Antibody recognition of the UPF0102 protein PTH_1707

The surface covered by this antibody Fv on PTH_1707, a UPF0102 protein from Pelotomaculum thermopropionicum, comprised one face of a helix and the strands and loops beside it. It offered several arginines and lysines, a few acidic groups, a nonpolar patch and exposed backbone available for hydrogen bonding. All structures and changes in binding described here were computed, not measured.

Target sequence: MADARKLLGRMGEEAAARYLEKKGCRILSRNHCCRLGELDLVVSDGDVLVFVEVRARTGEEYGLAQESITGRKKSRLRLLAWQYLKEKGKTGSMCRFDVIAVLFDREGRVKRLEHFENAF

Starting antibody: VH: QVQLVQSGAEVKKPGSSVKVSCKASGGDSDYIDISWVRQAPGQGLEYLGWINTYNGDKKYNEKFKGRVTITADKSTSTAYMELSSLRSEDTAVYYCARDDTSYFNYTEFAYWGQGTMVTVSS VL: DVVMTQSPLSLPVTLGQPASISCRSSQSLLTSSGRPYLYWFQQRPGQSPRRLIYKVSHLDSGVPDRFSGSGSGTDFTLKISRVEAEDVGVYYCMQGTRAPYTFGQGTKLEIK

In silico complex, binder last:
């Protein structure tokens, strides 16, 4: 169901956001939307702007830690990030792209969270 | 049932160090954060820092940076807090606390250890 | 650091009467998500702290429903609708929104 997938994505974003806050990042934006698509999380890590792609799964699904982002998706995310930088007047900022993968058990508990800095 | 069991009371001299352990058991997840808090006699609570016992991620309260070292042993689900250069004002009960990792309740300090009294005196 | 200020520091209450404890933060605890990590703990005499409430108003499992939490921004409140003998102890608020996490100074609740 579409609602179940939206819930799982929301759960993943919540877990990732709290994880990043506990590491000292500040959440600047969640689900930033424009005509090109959506950025899951935008955070600051000191002076660095970090664009974070969040992936959530249930169970021990094959490929969670091994999934790579396609070249096409990487290009789209870079365009979204550039548009965000222009909108916020931050085009001179240092930035990076991270991936956070969250694995939930059937009861909705975080079983594992992996953070891949500079993932692309 | 989640349990946190801490090491026993210690008496230390000024200038020495102490290492307190906190063993977590009974939970459904290996991905847990252990936080450390202390309470001087008759006083309130003071946060020291945290560590994730699965991957070693940690953060210290900067007030204690340079004197506190927090570590973990993943194979035993045990966190350790070491405080060095002890002073009399470090006399306190030291608590560990574990997060709740459920989606609806992914929050800190959900379960507490029994506390470890550390007395610093000459 | 965010300073958490509790009021009152001493709270004598008659059995069966309501009690209210205030907690004020020196900075707003609002985030971009609107989720303050504001907690309430109870410490009975001689015991470890016990979490009562997380995220302002959510009761932990096993906490009696006579306890409630409310507030936003900088002002937060713990209420007990009808105080019972086992409620004696010290109550702490804590903010987990901004590192380092900081506690209020505590409110000692006693039966008069």
């Amino acid at each position: 169901m579409a609602d179940a997938r939206k819930l799982l994505g929301r759960m993943g974003e919540e877990a990732a956001a709290r994880y990043l806050e506990k590491k000292g990042c500040r959440i600047l934006s969640r689900n930033h939307c424009c005509r090109l698509g959506e950025l899951d999380l935008v955070v600051s890590d000191g002076d660095v702007l970090v664009f974070v792609e969040v992936r959530a799964r249930t169970g021990e699904e094959y490929g969670l830690a091994q999934e790579s982002i396609t070249g096409r998706k990487k290009s789209r995310l870079r365009l979204l990030a550039w548009q965000y930088l222009k909108e916020k007047g931050k085009t001179g900022s240092m930035c990076r792209f991270d991936v956070i993968a969250v694995l939930f058990d059937r009861e909705g508990r975080v079983k594992r969270l992996e953070h891949f800095e500079n993932a692309f | 049932q989640v349990q946190l069991v801490q090491s026993g009371a210690e008496v230390k001299k000024p200038g020495s160090s102490v290492k307190v352990s906190c063993k977590a058991s009974g939970g459904d997840s290996d991905y847990i954060d252990i936080s450390w808090v202390r309470q001087a006699p008759g006083q309130g609570l003071e946060y020291l820092g945290w560590i994730n016992t699965y991957n070693g991620d940690k953060k210290y309260n900067e007030k204690f940076k340079g004197r506190v070292t927090i570590t973990a042993d993943k194979s035993t689900s045990t966190a350790y807090m070491e405080l060095s250069s002890l002073r009399s004002e470090d006399t306190a009960v030291y608590y560990c606390a574990r997060d709740d990792t459920s989606y609806f309740n992914y929050t800190e300090f959900a379960y507490w250890g029994q506390g470890t009294m550390v007395t610093v005196s000459s | 650091d965010v300073v958490m200020t509790q009021s009152p520091l001493s709270l004598p209450v008659t059995l069966g009467q309501p009690a209210s404890i205030s907690c004020r933060s020196s900075q707003s605890l609002l985030t971009s998500s609107g989720r303050p990590y504001l907690y309430w703990f109870q410490q009975r005499p001689g015991q470890s702290p016990r979490r009562l409430i997380y995220k302002v108003s959510h009761l932990d499992s096993g906490v009696p429903d006579r306890f409630s939490g409310s507030g936003s921004g900088t002002d937060f409140t713990l209420k007990i609708s009808r105080v019972e003998a086992e409620d004696v102890g010290v109550y702490y608020c804590m903010q987990g929104t901004r590192a380092p996490y900081t506690f209020g100074q505590g409110t000692k609740l006693e039966i008069k």

HC and LC mark residues of the antibody's heavy and light chains, numbered sequentially along each chain. Each variant was compared with the parent sequence, meaning the best design up to that point.

1. LC R98N, in CDR-L3, was predicted to impair binding. The arginine had only grazed target Arg26, and the asparagine variant could not be placed on the target with confidence. So marginal a contact did not explain the loss.

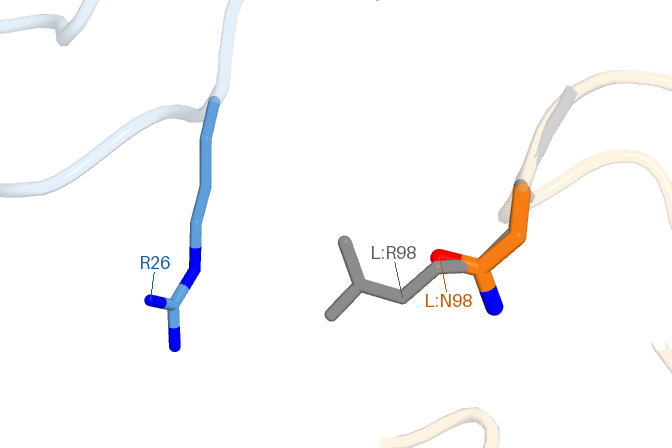
LC R98N near target Arg26, with the old side chain gray, the new one orange and the target residue blue. In every panel, a dashed line is a polar contact in that particular model; the text follows the consensus of the predictions, so the two can differ.

2. HC S29F, in CDR-H1, impaired predicted binding. The serine had formed a hydrogen bond to the backbone of target Val110, whereas phenylalanine gave no reliable model of the complex. A bulky ring without a hydroxyl probably suited this close approach poorly.

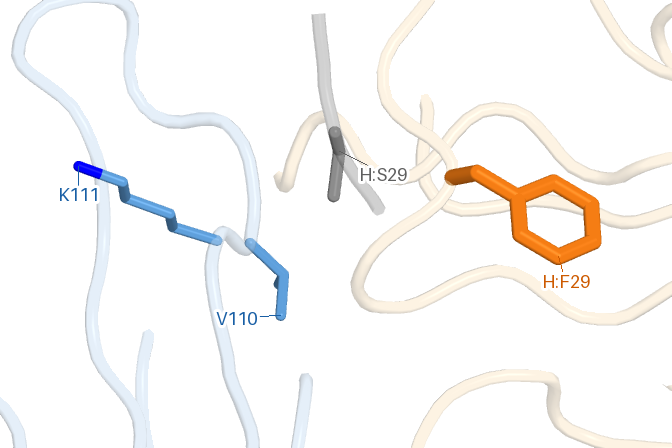
HC S29F laid onto the parent's pose, beside target Val110 and Lys111.

3. The CDR-H3 edit HC Y103F was predicted to impair binding. The tyrosine had rested against target Met11 and Gly108, with a backbone-to-backbone hydrogen bond to the latter. The variant's placement was uncertain. Since only the hydroxyl was removed, that group appeared to matter, although these contacts did not show why.

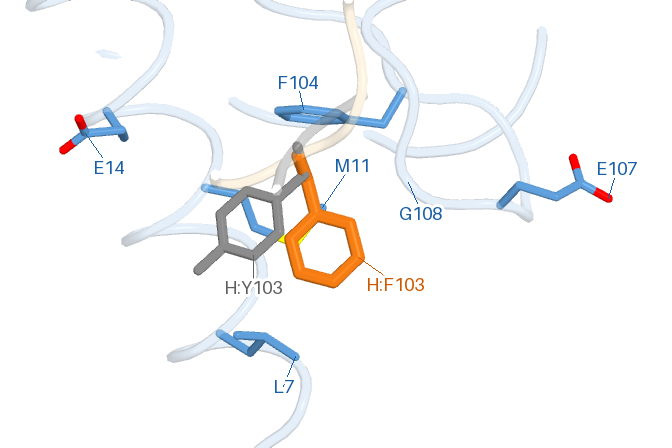
HC Y103F among target Leu7, Met11, Glu14, Phe104, Glu107 and Gly108.

4. HC Y106W, also in CDR-H3, was predicted to improve binding and entered the parent sequence. Tyrosine had covered target Ala15 and Arg18; tryptophan kept both and reached Tyr19, Val110 and Leu113. The larger ring plausibly filled more of the space between helix and strand. Elsewhere, HC Asp99 gained a salt bridge to target Lys22 and HC Phe104 met target Leu7 and Arg10, while HC Asp57 lost its hydrogen bond to target Tyr19.

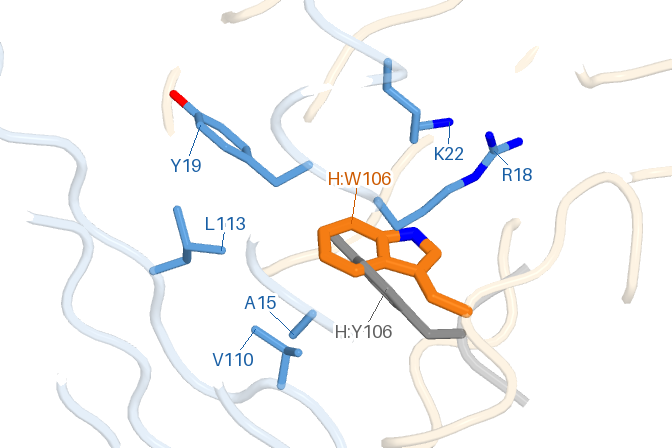
HC Y106W with target Ala15, Arg18, Tyr19, Lys22, Val110 and Leu113.

5. With HC W50T, in CDR-H2, predicted binding was severely impaired. The tryptophan had lain against target Lys22, and no dependable arrangement emerged with threonine. An indole offers a broad face to the long side chain of lysine, which threonine was probably too small to replace.

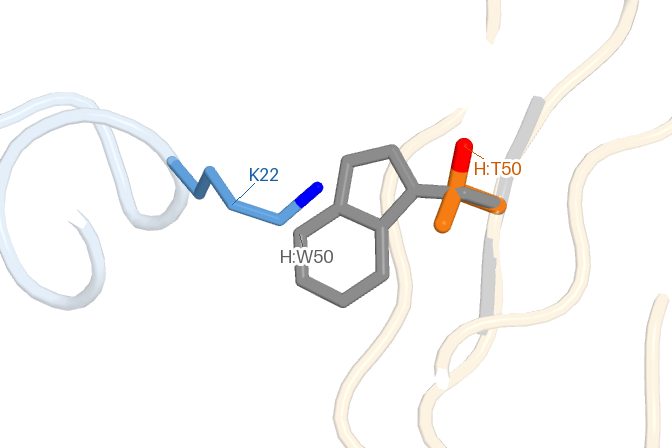
HC W50T laid onto the parent's pose, beside target Lys22.

6. LC S32G, in CDR-L1, was predicted to leave binding essentially unchanged, and the parent sequence kept serine. Both residues merely brushed target Ile27, suggesting that the side chain contributed little here.

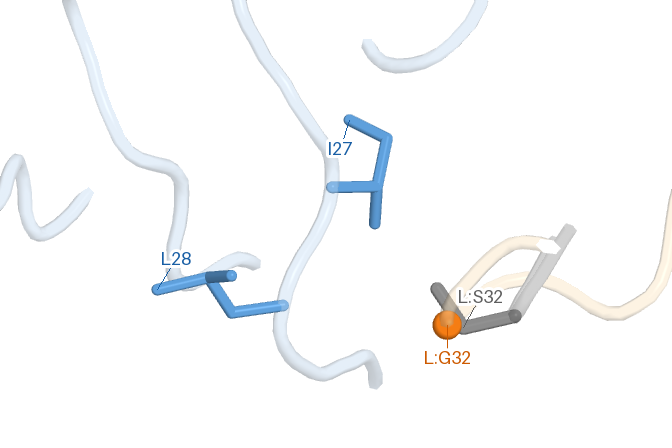
LC S32G near target Ile27 and Leu28.

7. In the same loop, LC Y37A was predicted to impair binding. The tyrosine had packed against target Arg18, and the alanine variant had no well-defined placement. A methyl group presumably could not support the arginine as an aromatic ring did.

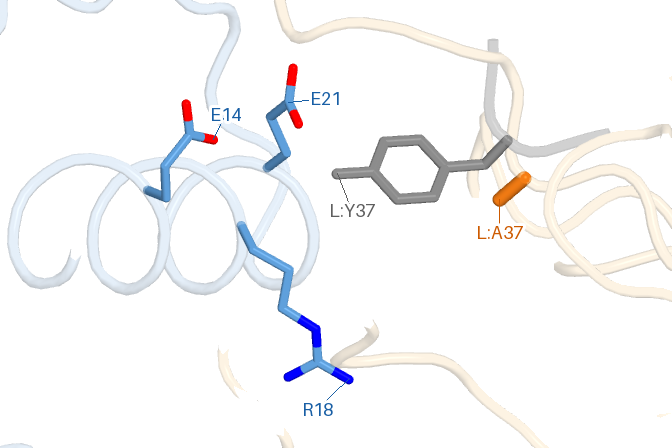
LC Y37A with target Glu14, Arg18 and Glu21.

8. HC T101D, in CDR-H3, greatly impaired predicted binding. Threonine had both packed against target Val110 and paired with it through a backbone hydrogen bond. Aspartate yielded no trustworthy complex, perhaps because a carboxylate is costly to strip of water beside nonpolar atoms and paired backbone.

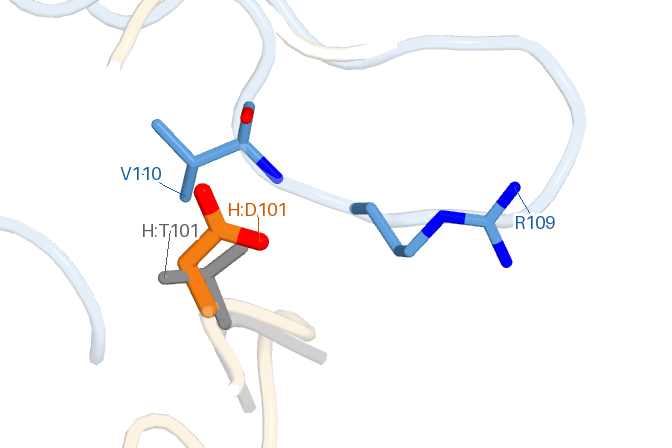
HC T101D beside target Arg109 and Val110.

9. LC Y37D was predicted to impair binding severely. The ring that had supported target Arg18 was removed, and the variant could not be positioned reliably. Although aspartate can pair with arginine, it fared worse than alanine had. Repulsion from nearby target Glu14 and Glu21 may have compounded the lost packing.

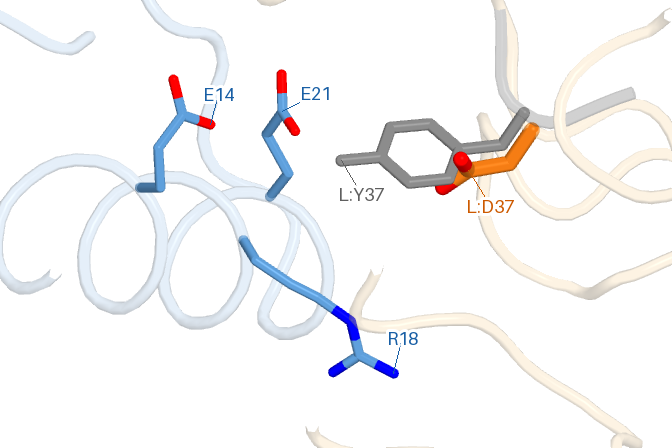
LC Y37D with target Glu14, Arg18 and Glu21.

10. For LC Y39V, in CDR-L1, a large impairment of binding was predicted. The tyrosine had made only glancing contact with target Arg18, yet valine left the binding geometry unresolved. Direct contact did not account for the effect; the ring may have supported neighbouring antibody loops.

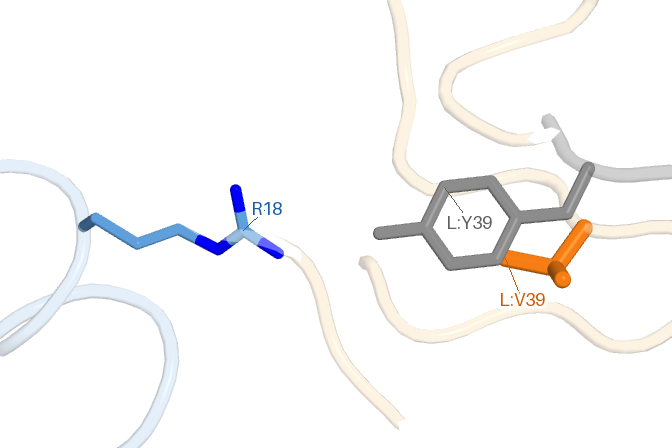
LC Y39V near target Arg18.

11. The CDR-H1 edit HC D28S was predicted to improve binding and was carried forward. Aspartate had sat close to two like charges, target Asp105 and Glu107, whereas serine formed a hydrogen bond to Asp105. The gain probably came from exchanging repulsion for a neutral polar contact. HC Glu108 also regained packing against target Lys22, which it had lost in variant 4.

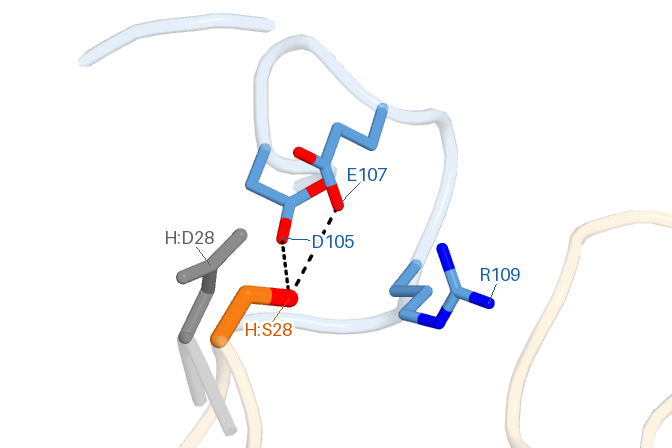
HC D28S with target Asp105, Glu107 and Arg109.

12. HC Y31V, in the same loop, impaired predicted binding. Tyrosine had spanned target Val110, Arg112 and Leu113. Valine kept the first two and added packing and a backbone hydrogen bond with target Lys111, but no longer reached Leu113. Among other shifts, HC Lys59 lost its contacts with target Lys23. The new contacts apparently did not make up for those lost.

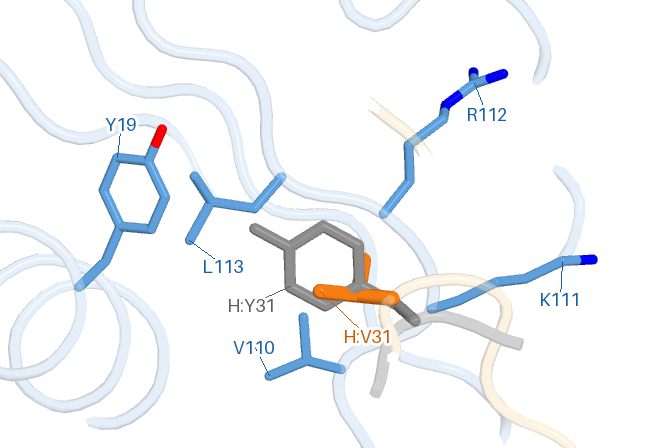
HC Y31V with target Tyr19, Val110, Lys111, Arg112 and Leu113.

13. The reversion HC W106Y was predicted to impair binding, so tryptophan stayed. Tyrosine retained target Ala15 and Arg18 but gave up Tyr19, Val110 and Leu113, and a salt bridge between HC Asp100 and target Arg109 disappeared. This mirrored variant 4 and again pointed to the value of the larger ring.

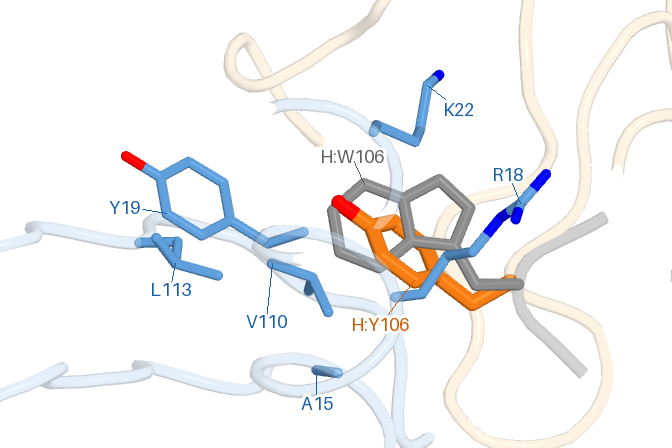
HC W106Y with target Ala15, Arg18, Tyr19, Lys22, Val110 and Leu113.

14. Predicted binding was impaired by HC Y31L. Where tyrosine had lain across target Val110, Arg112 and Leu113, leucine made no persistent contact. HC Trp50 gained contacts on the target helix, while HC Lys59 and Glu108 lost some. Together with the valine result, this suggested that an aliphatic side chain could not stand in for tyrosine.

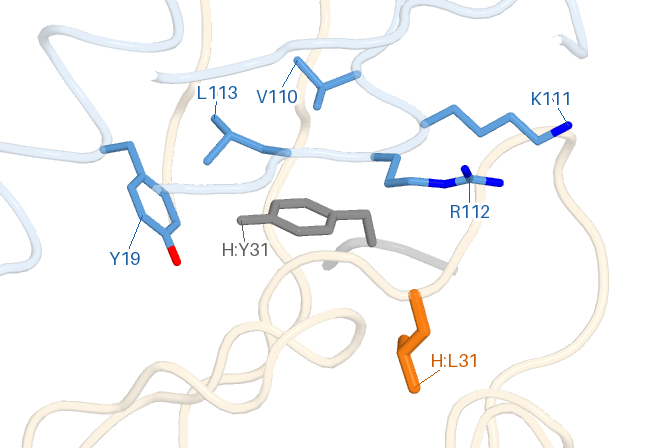
HC Y31L with target Tyr19, Val110, Lys111, Arg112 and Leu113.

15. HC T101E was predicted to impair binding greatly. Glutamate packed against target Arg109 and formed a salt bridge with it, but threonine's packing and backbone bond with target Val110 were gone. HC Asp100 lost its own bridge to that arginine, and HC Ser28 its bond to target Asp105. The new ion pair thus seemed only to replace an existing one, at the expense of the close fit at Val110.

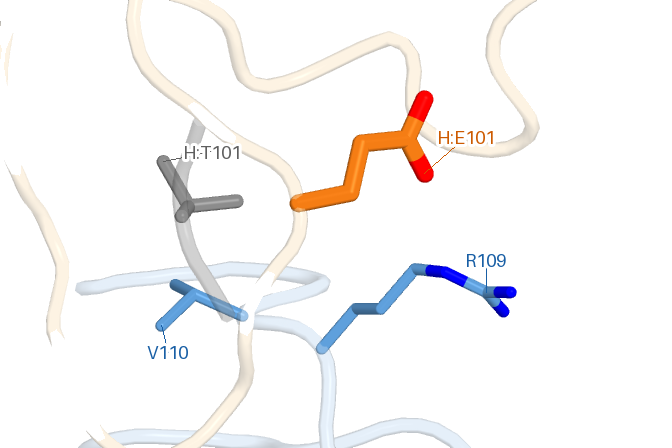
HC T101E beside target Arg109 and Val110.

16. HC F104G, in CDR-H3, improved predicted binding and joined the parent sequence. Phenylalanine had packed against target Leu7, Arg10, Met11 and Glu14, while glycine only skimmed target Met11, Glu14, Ala15, Phe104 and Gly108. HC Tyr103 gained contact with target Glu107, and HC Trp106 exchanged target Leu113 for Lys22. The contacts alone did not explain the gain; glycine's small size or backbone freedom may have let the loop settle more favourably.

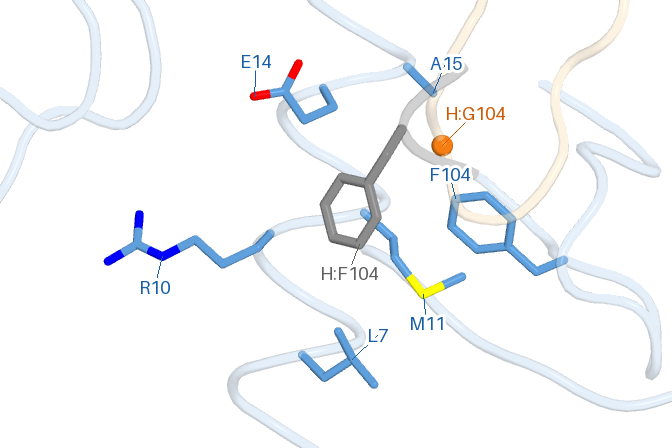
HC F104G among target Leu7, Arg10, Met11, Glu14, Ala15 and Phe104.

17. HC G104L was predicted to impair binding severely, and glycine was retained. Leucine found no lasting contact in place of glycine's light ones. HC Tyr103 lost target Glu107, and HC Trp106 shifted from target Lys22 to Val110 and Leu113. This partial reversal of the preceding rearrangement was consistent with a loop that sat best without bulk at this position.

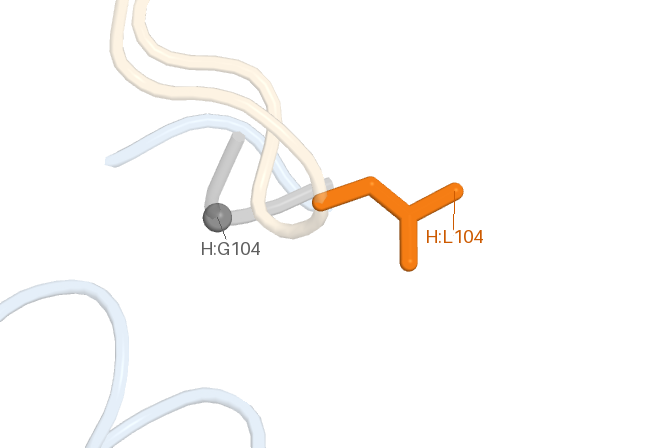
HC G104L, with the parent antibody laid onto the variant's pose and no target residue close enough to be drawn.

The best design overall was variant 16, which carried HC D28S, F104G and Y106W. Its interface was modelled with confidence, and its predicted binding was much improved over that of the starting antibody.

Final antibody: VH: QVQLVQSGAEVKKPGSSVKVSCKASGGSSDYIDISWVRQAPGQGLEYLGWINTYNGDKKYNEKFKGRVTITADKSTSTAYMELSSLRSEDTAVYYCARDDTSYGNWTEFAYWGQGTMVTVSS VL: DVVMTQSPLSLPVTLGQPASISCRSSQSLLTSSGRPYLYWFQQRPGQSPRRLIYKVSHLDSGVPDRFSGSGSGTDFTLKISRVEAEDVGVYYCMQGTRAPYTFGQGTKLEIK

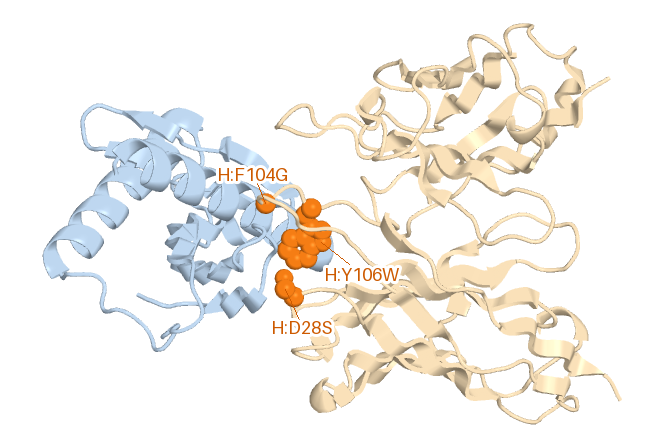
The final complex, with the target pale blue, the antibody pale orange and the HC D28S, F104G and Y106W positions as orange spheres.

Along the target helix, the predictions favoured aromatic packing combined with complementary charge. Target Arg18 was held by LC Tyr37, HC Trp106 and the backbone of LC Gly96, and target Lys22 by HC Trp50 and Trp106. Acidic residues supplied salt bridges, although none of these was edited: HC Asp33 and Asp99 to target Lys22, HC Glu108 to target Arg18 and Lys22, and HC Asp57 to target Lys23. Along the target loop and strand from Gly108 to Leu113, the favoured partners were small hydrogen-bonding residues, HC Ser29 and Thr101, together with tyrosines at HC 31 and 103.

The predictions also favoured a neutral polar residue at HC 28, glycine at HC 104, and keeping LC Tyr39 and Arg98 despite their sparse contacts. They disfavoured bulk at HC 29 and 104, smaller replacements for the aromatic residues that carried the interface, and acidic side chains at HC 28, HC 101 or LC 37, even on a surface so rich in positive charge.